Student: The target is a Sel1 repeat family protein from the Rhizobium/Agrobacterium group: MRLKQIGLGLALALSITFHAQAEDGQVAYDKGDYGSALASWQPLADKGDAASQDNIGSLYALGKGVPQDYAQAIGWFAKAADQGLPKAQFHLGYAYLRGDGVTRDRNMAIAWFRKAAAQGYAPAQSILDQMN

The starting nanobody is: EVQLVESGGGLVQPGGSLRLSCAASGFDLDDYNMSWVRQAPGKGLEWVATISIPLDAIDYVDSVKGRFTISRDNAKKSLYLQMNSLRAEDTAVYYCARVNVVRRLIDYRGQGTLVTVSS

Predicted structure:
Amino acid sequence: MRLKQIGLGLALALSITFHAQAEDGQVAYDKGDYGSALASWQPLADKGDAASQDNIGSLYALGKGVPQDYAQAIGWFAKAADQGLPKAQFHLGYAYLRGDGVTRDRNMAIAWFRKAAAQGYAPAQSILDQMN
Amino acid sequence: EVQLVESGGGLVQPGGSLRLSCAASGFDLDDYNMSWVRQAPGKGLEWVATISIPLDAIDYVDSVKGRFTISRDNAKKSLYLQMNSLRAEDTAVYYCARVNVVRRLIDYRGQGTLVTVSS
Repeated sequence: MRLKQIGLGLALALSITFHAQAEDGQVAYDKGDYGSALASWQPLADKGDAASQDNIGSLYALGKGVPQDYAQAIGWFAKAADQGLPKAQFHLGYAYLRGDGVTRDRNMAIAWFRKAAAQGYAPAQSILDQMN
Repeated sequence: EVQLVESGGGLVQPGGSLRLSCAASGFDLDDYNMSWVRQAPGKGLEWVATISIPLDAIDYVDSVKGRFTISRDNAKKSLYLQMNSLRAEDTAVYYCARVNVVRRLIDYRGQGTLVTVSS
């Protein structure tokens, strides 16, 4: 009983810490402090947090806090997209549509947009509509 | 129905500032690339600035870099152009434009707002 309560308390404390660190990253990003945003998100992304992986991909795609690097951005977007994050599936689809860091591939773009749209991600449906 | 309505133009002295607004309706602003374009008297259309999906990447024509700032507020369905350090050559009708992201062509544009920079 006490070990279960200790374990539950530790799991909750770790979850609260992850939420706070992700929000610290967003606050820094909103202030234009991209170095701090990256520092906050990197440990979470390394542990598999899909939202943080997508955020880091965005920093590389835009060259904010790091030199612009679309190949690196796609690596991060792919990690988050493979976990089913609709926003990352949309970002990856858009990279294939434009050829940013990958060879342009319209069919691959459509496939990723469809995955995001199937989850109700409206921007992906809008792009699919614009492609027709 | 898609509508774009520009406002905020007027007469201003060189070195002055204006803030242009574009009210968008009939579509979700953050689903499209949005641009400002302008047409000086007797001239063709000139691209000024674009804010691009999905990451709000921003680009400007060289002649306005450092003086103009494009932004959008998706909750207010509005696109903005803050114009500082205005010059006589900035005199033009300014249009808010929606850009199809696949074709990279303007598919809707407003009626325009006149900016006159004159002593």

Tutor: The structures and binding effects here are all computed estimates, which experiments would have to confirm.

Student: What happens in the first trial, with R103->H and R104->D in the binder's CDR3?

Tutor: Computed binding goes down sharply, so the starting design remains our reference. Binder R103 only grazes target Q130 and N132, while binder R104 lies near the similarly charged target R98. Reversing that charge looks helpful, but the variant has no reliable pose to explain the loss.

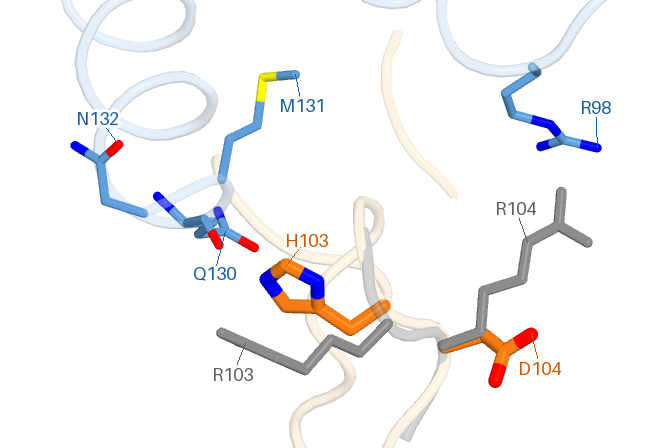
Binder R103->H and R104->D are overlaid on the earlier pose, with old side chains gray, new ones orange, and target R98, Q130, M131 and N132 blue. In every panel, a dashed line is a polar contact in that particular model; the description keeps to bonds found in a majority of the models.

Student: What about Y32->S in CDR1?

Tutor: The modelled interaction gets weaker. The tyrosine rests against target Q130, and with serine the binder's placement becomes uncertain. Serine is probably too small to replace the ring.

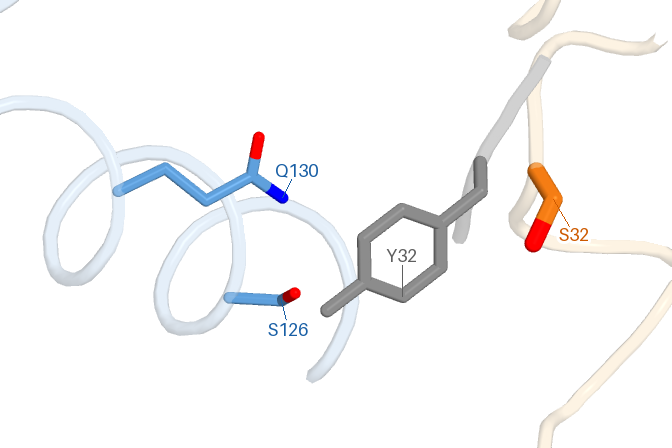
Binder Y32->S is shown with target S126 and Q130.

Student: And P54->D in CDR2?

Tutor: Computed binding goes up, making this the reference. Proline lies against target F90, H91 and Y94; aspartate keeps the F90 and Y94 contacts and hydrogen-bonds to H91, which proline's side chain cannot do. Binder N33 and S52 also gain hydrogen bonds to target Y94, the backbone bond of binder D31 moves from target Q130 to S126, and binder R104 no longer sits close to target R98. The richer polar network plausibly explains the gain.

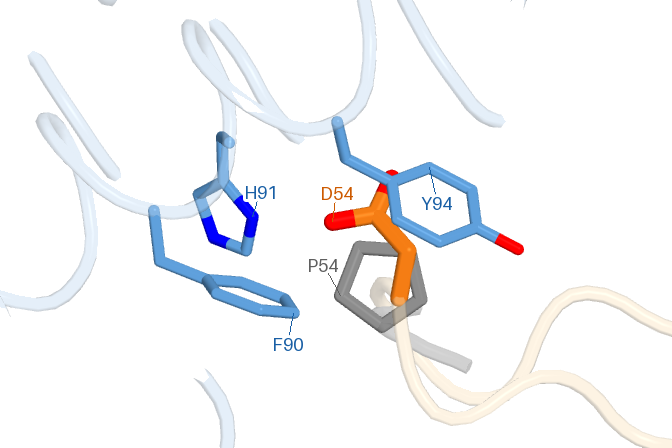
Binder P54->D is shown with target F90, H91 and Y94.

Student: How does D54->T with A57->G fare?

Tutor: The modelled interaction becomes much weaker. Threonine still meets target F90 and Y94 but loses the H91 hydrogen bond, and glycine gives up a faint contact with target L62. Binder S52 and V101 also lose their hold on target Y94. Either substitution could contribute.

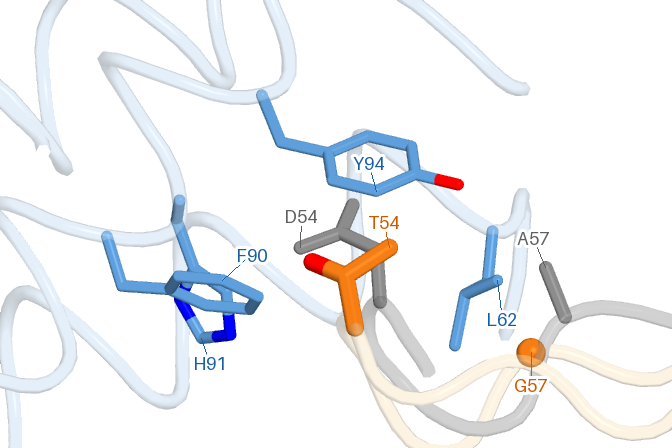
Binder D54->T and A57->G appear with target L62, F90, H91 and Y94.

Student: What does Y32->F do?

Tutor: Computed binding is essentially unchanged, and the reference keeps tyrosine. Both rings lean on target Q130. Together with the serine result, this suggests that the ring matters more than its hydroxyl.

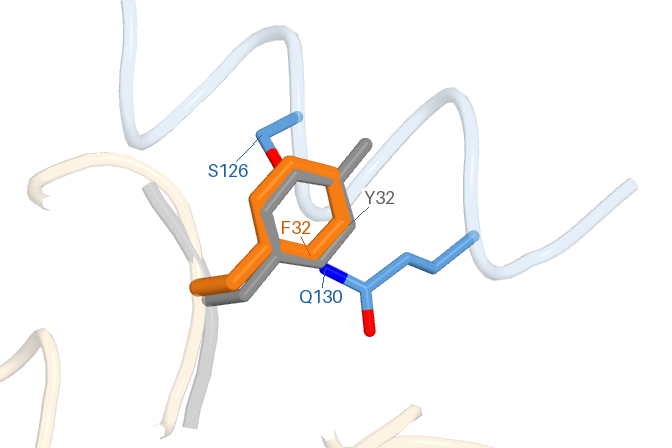
Binder Y32->F appears with target S126 and Q130.

Student: And L55->R in CDR2?

Tutor: That brings a large drop in computed binding. Leucine nestles against target S58, L62 and H91, whereas the arginine variant finds no dependable pose. A long, charged side chain probably suits this partly nonpolar patch poorly.

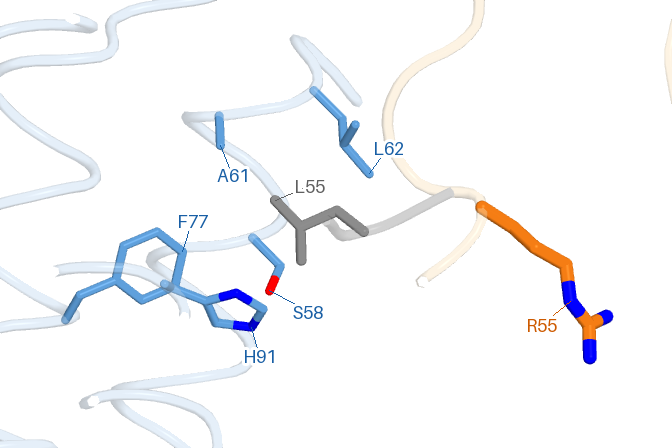
Binder L55->R is overlaid on the earlier pose, with target S58, A61, L62, F77 and H91.

Student: What follows from N33->L in CDR1?

Tutor: A far weaker modelled interaction. Asparagine hydrogen-bonds to target Y94, while leucine merely brushes it. The two are similar in size, so the missing polar group is the likely cause.

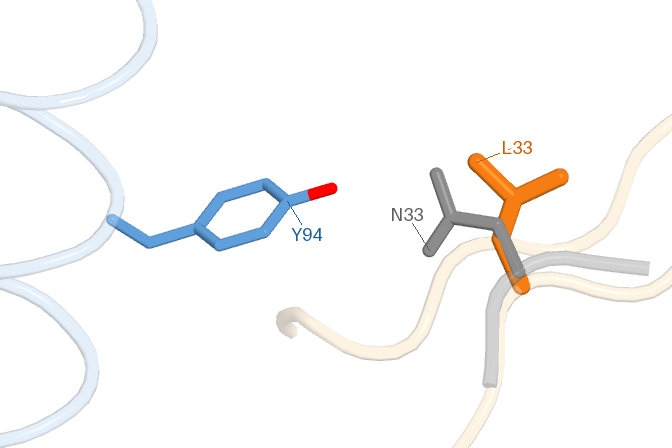
Binder N33->L is drawn with target Y94.

Student: How about D54->E with R104->L?

Tutor: Computed binding falls steeply. Glutamate keeps contact with target Y94 but loses F90 and the H91 bond, and binder N33 and S52 lose their bonds to target Y94. At binder position 104, leucine removes a like-charge pairing with the target's own R104 and skims target R98. Glutamate's extra length may upset the network, though this trial does not isolate it.

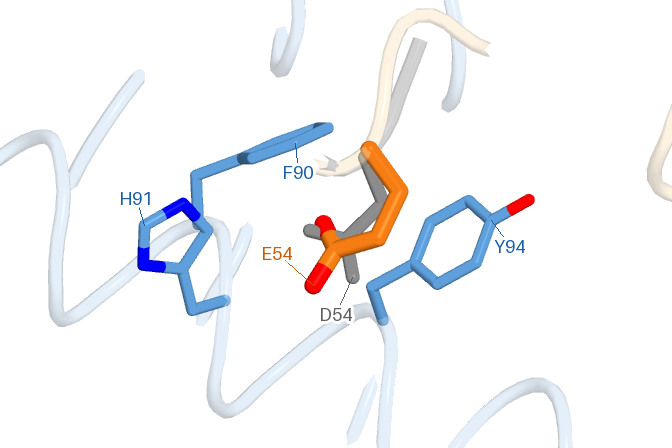
Binder D54->E is drawn with target F90, H91 and Y94.

Student: And D31->L in CDR1 with V99->D in CDR3?

Tutor: The modelled interaction gets stronger, and both enter the reference. Leucine keeps the contact with target A122 and the backbone bond to S126, but now lies against P123 instead of S126. Binder I53 also gains target P123, while binder position 99 only grazes target Q130 before and after. A better nonpolar fit is plausible, but neither substitution can take sole credit.

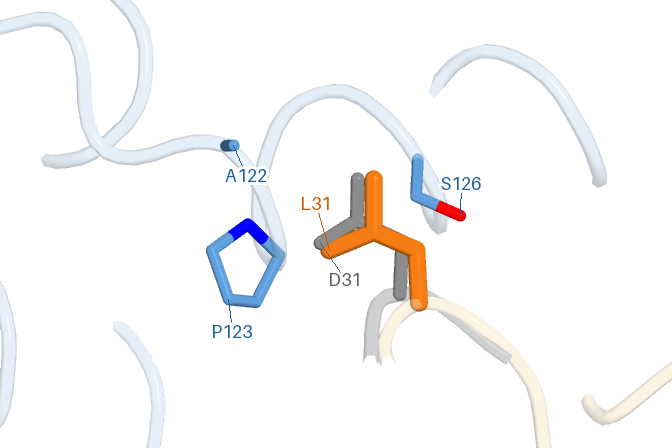
Binder D31->L is shown with target A122, P123 and S126.

Student: What do N33->D and L55->I give?

Tutor: Much lower computed binding. In the reference, these positions supply a hydrogen bond to target Y94 and packing against S58, L62 and H91; the variant cannot be placed reliably. The added charge, the altered branching or both may be responsible.

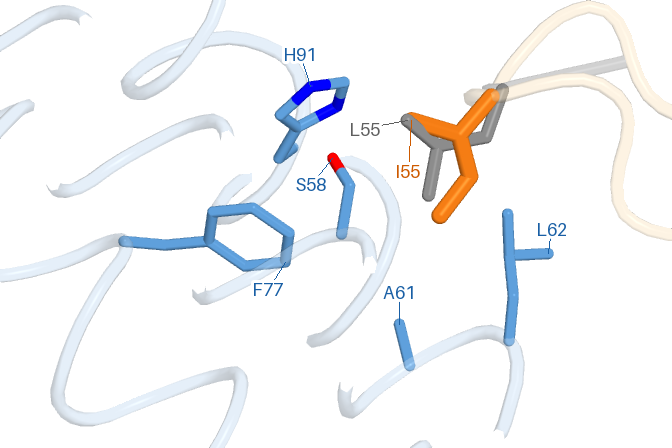
Binder L55->I is shown with target S58, A61, L62, F77 and H91.

Student: And N33->W with D54->T?

Tutor: The modelled interaction weakens greatly. The replaced side chains hydrogen-bond to target Y94 and H91 respectively, and no trustworthy pose emerges without them. Tryptophan may be too bulky, and threonine already lacks the H91 bond in its earlier trial.

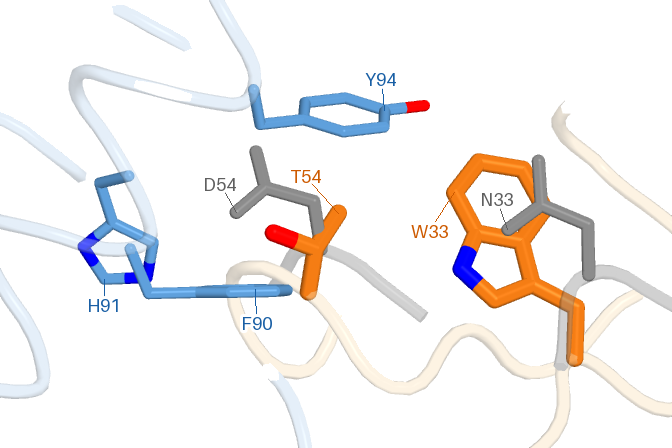
Binder N33->W and D54->T appear with target F90, H91 and Y94.

Student: What happens with I53->P and R104->Q?

Tutor: Computed binding goes down a long way. Binder I53 spans target F90, Y94, P123 and I127, while binder R104 has no lasting contact in this reference. The new pose is uncertain, but proline could sacrifice that packing and distort CDR2.

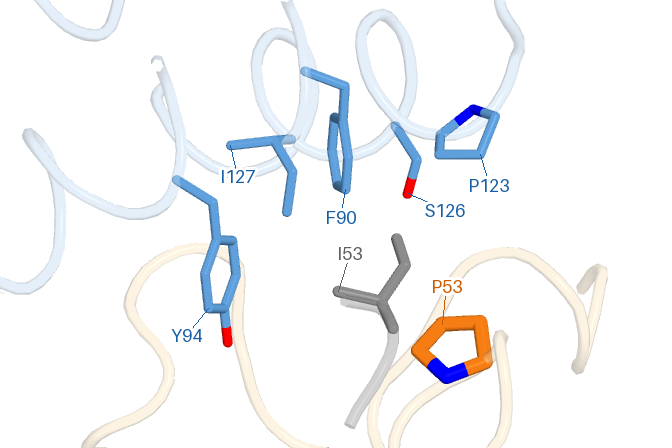
Binder I53->P is overlaid on the earlier pose, with target F90, Y94, P123, S126 and I127.

Student: How does Y32->K with V101->A compare?

Tutor: The modelled interaction is weaker. Lysine only skims target S126 and Q130, where tyrosine rests on Q130. In CDR3, alanine preserves the backbone bond to target Q130 but loses valine's contact with Y94. Both losses of packing may matter.

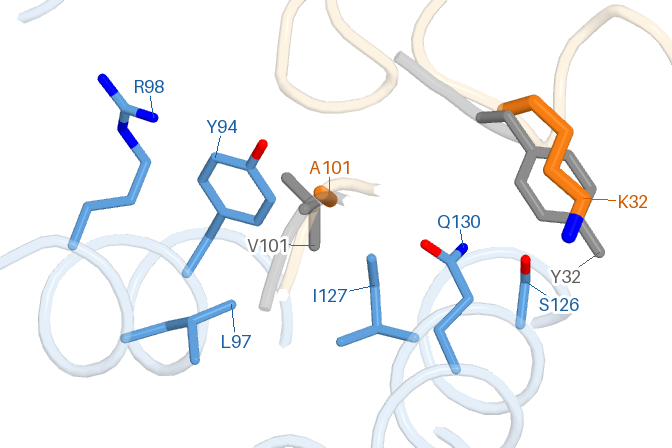
Binder Y32->K and V101->A appear with target residues including Y94, S126, I127 and Q130.

Student: What about S52->T with R104->G?

Tutor: Computed binding drops heavily. Serine's hydrogen bond to target Y94 gives way to a glancing contact, although binder L31 and V101 gain packing on target S126 and Q130 respectively. Binder position 104 has no stable contact either way. Threonine's methyl may misalign its hydroxyl, or glycine may loosen CDR3.

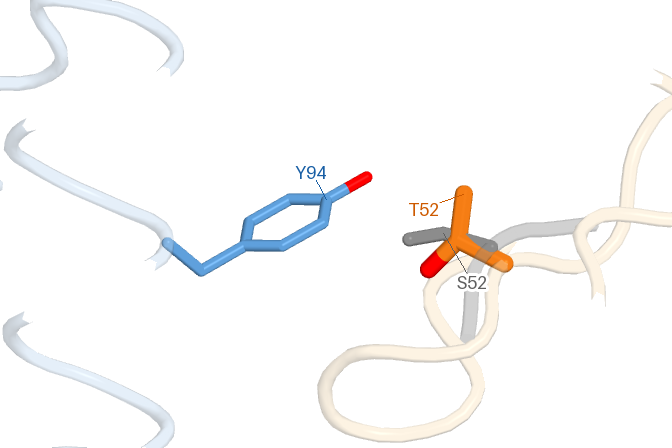
Binder S52->T is drawn with target Y94.

Student: And I58->T in CDR2 with L105->T in CDR3?

Tutor: Computed binding goes up, so both join the reference. Neither position touches the target consistently before or after, so the contacts leave this gain unexplained.

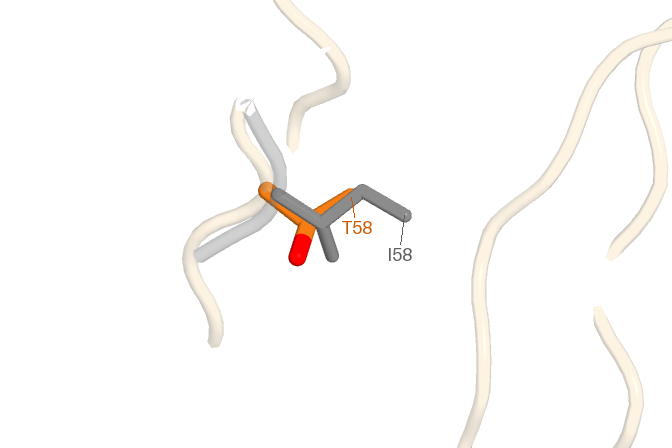
Binder I58->T is shown with no target residue near enough to draw.

Student: What does V102->L in CDR3 do?

Tutor: It makes the modelled interaction weaker. Valine sits against target Q130 and M131; leucine keeps M131 but trades Q130 for L97. The shorter side chain seems to fit this spot better.

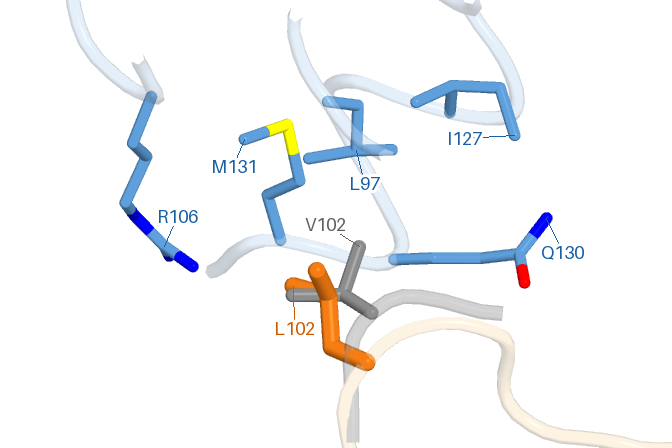
Binder V102->L is shown with target L97, R106, I127, Q130 and M131.

Student: Which design is best overall?

Tutor: The one carrying D31->L, P54->D, I58->T, V99->D and L105->T. Its computed binding is far stronger than the starting design's, and its interface is predicted with confidence: EVQLVESGGGLVQPGGSLRLSCAASGFDLDLYNMSWVRQAPGKGLEWVATISIDLDATDYVDSVKGRFTISRDNAKKSLYLQMNSLRAEDTAVYYCARDNVVRRTIDYRGQGTLVTVSS

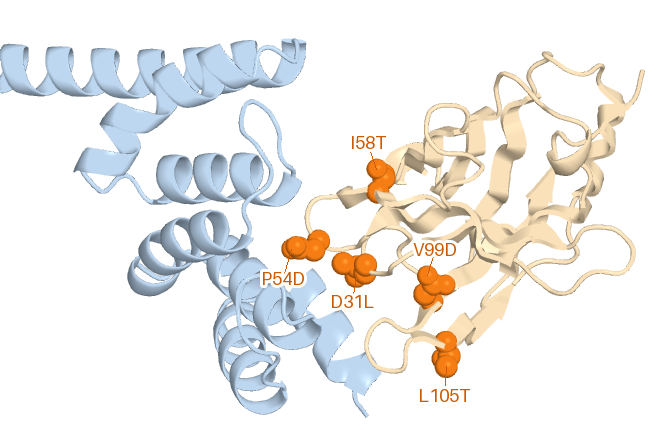
The final complex has the target in pale blue, the binder in pale orange, and side chains that differ from the start as orange spheres.

Student: What does this target want from a binder?

Tutor: The predictions favor compact polar side chains around target Y94 and H91: binder N33 and S52 bond to the former, and D54 to the latter. Around them, they favor nonpolar packing, with binder I53 across target F90, Y94, P123 and I127, and binder L55 against target S58, L62 and H91. Binder L31 covers target A122 and P123, though its benefit is seen only together with binder D99.

Near target Q130, they favor an aromatic ring at binder position 32 and valines at 101 and 102. They argue against a small side chain at 32, leucine at 33 or 102, and arginine at 55. Replacing binder S52, I53 or D54 also looks risky, although that evidence, like the case for V101, comes only from paired substitutions.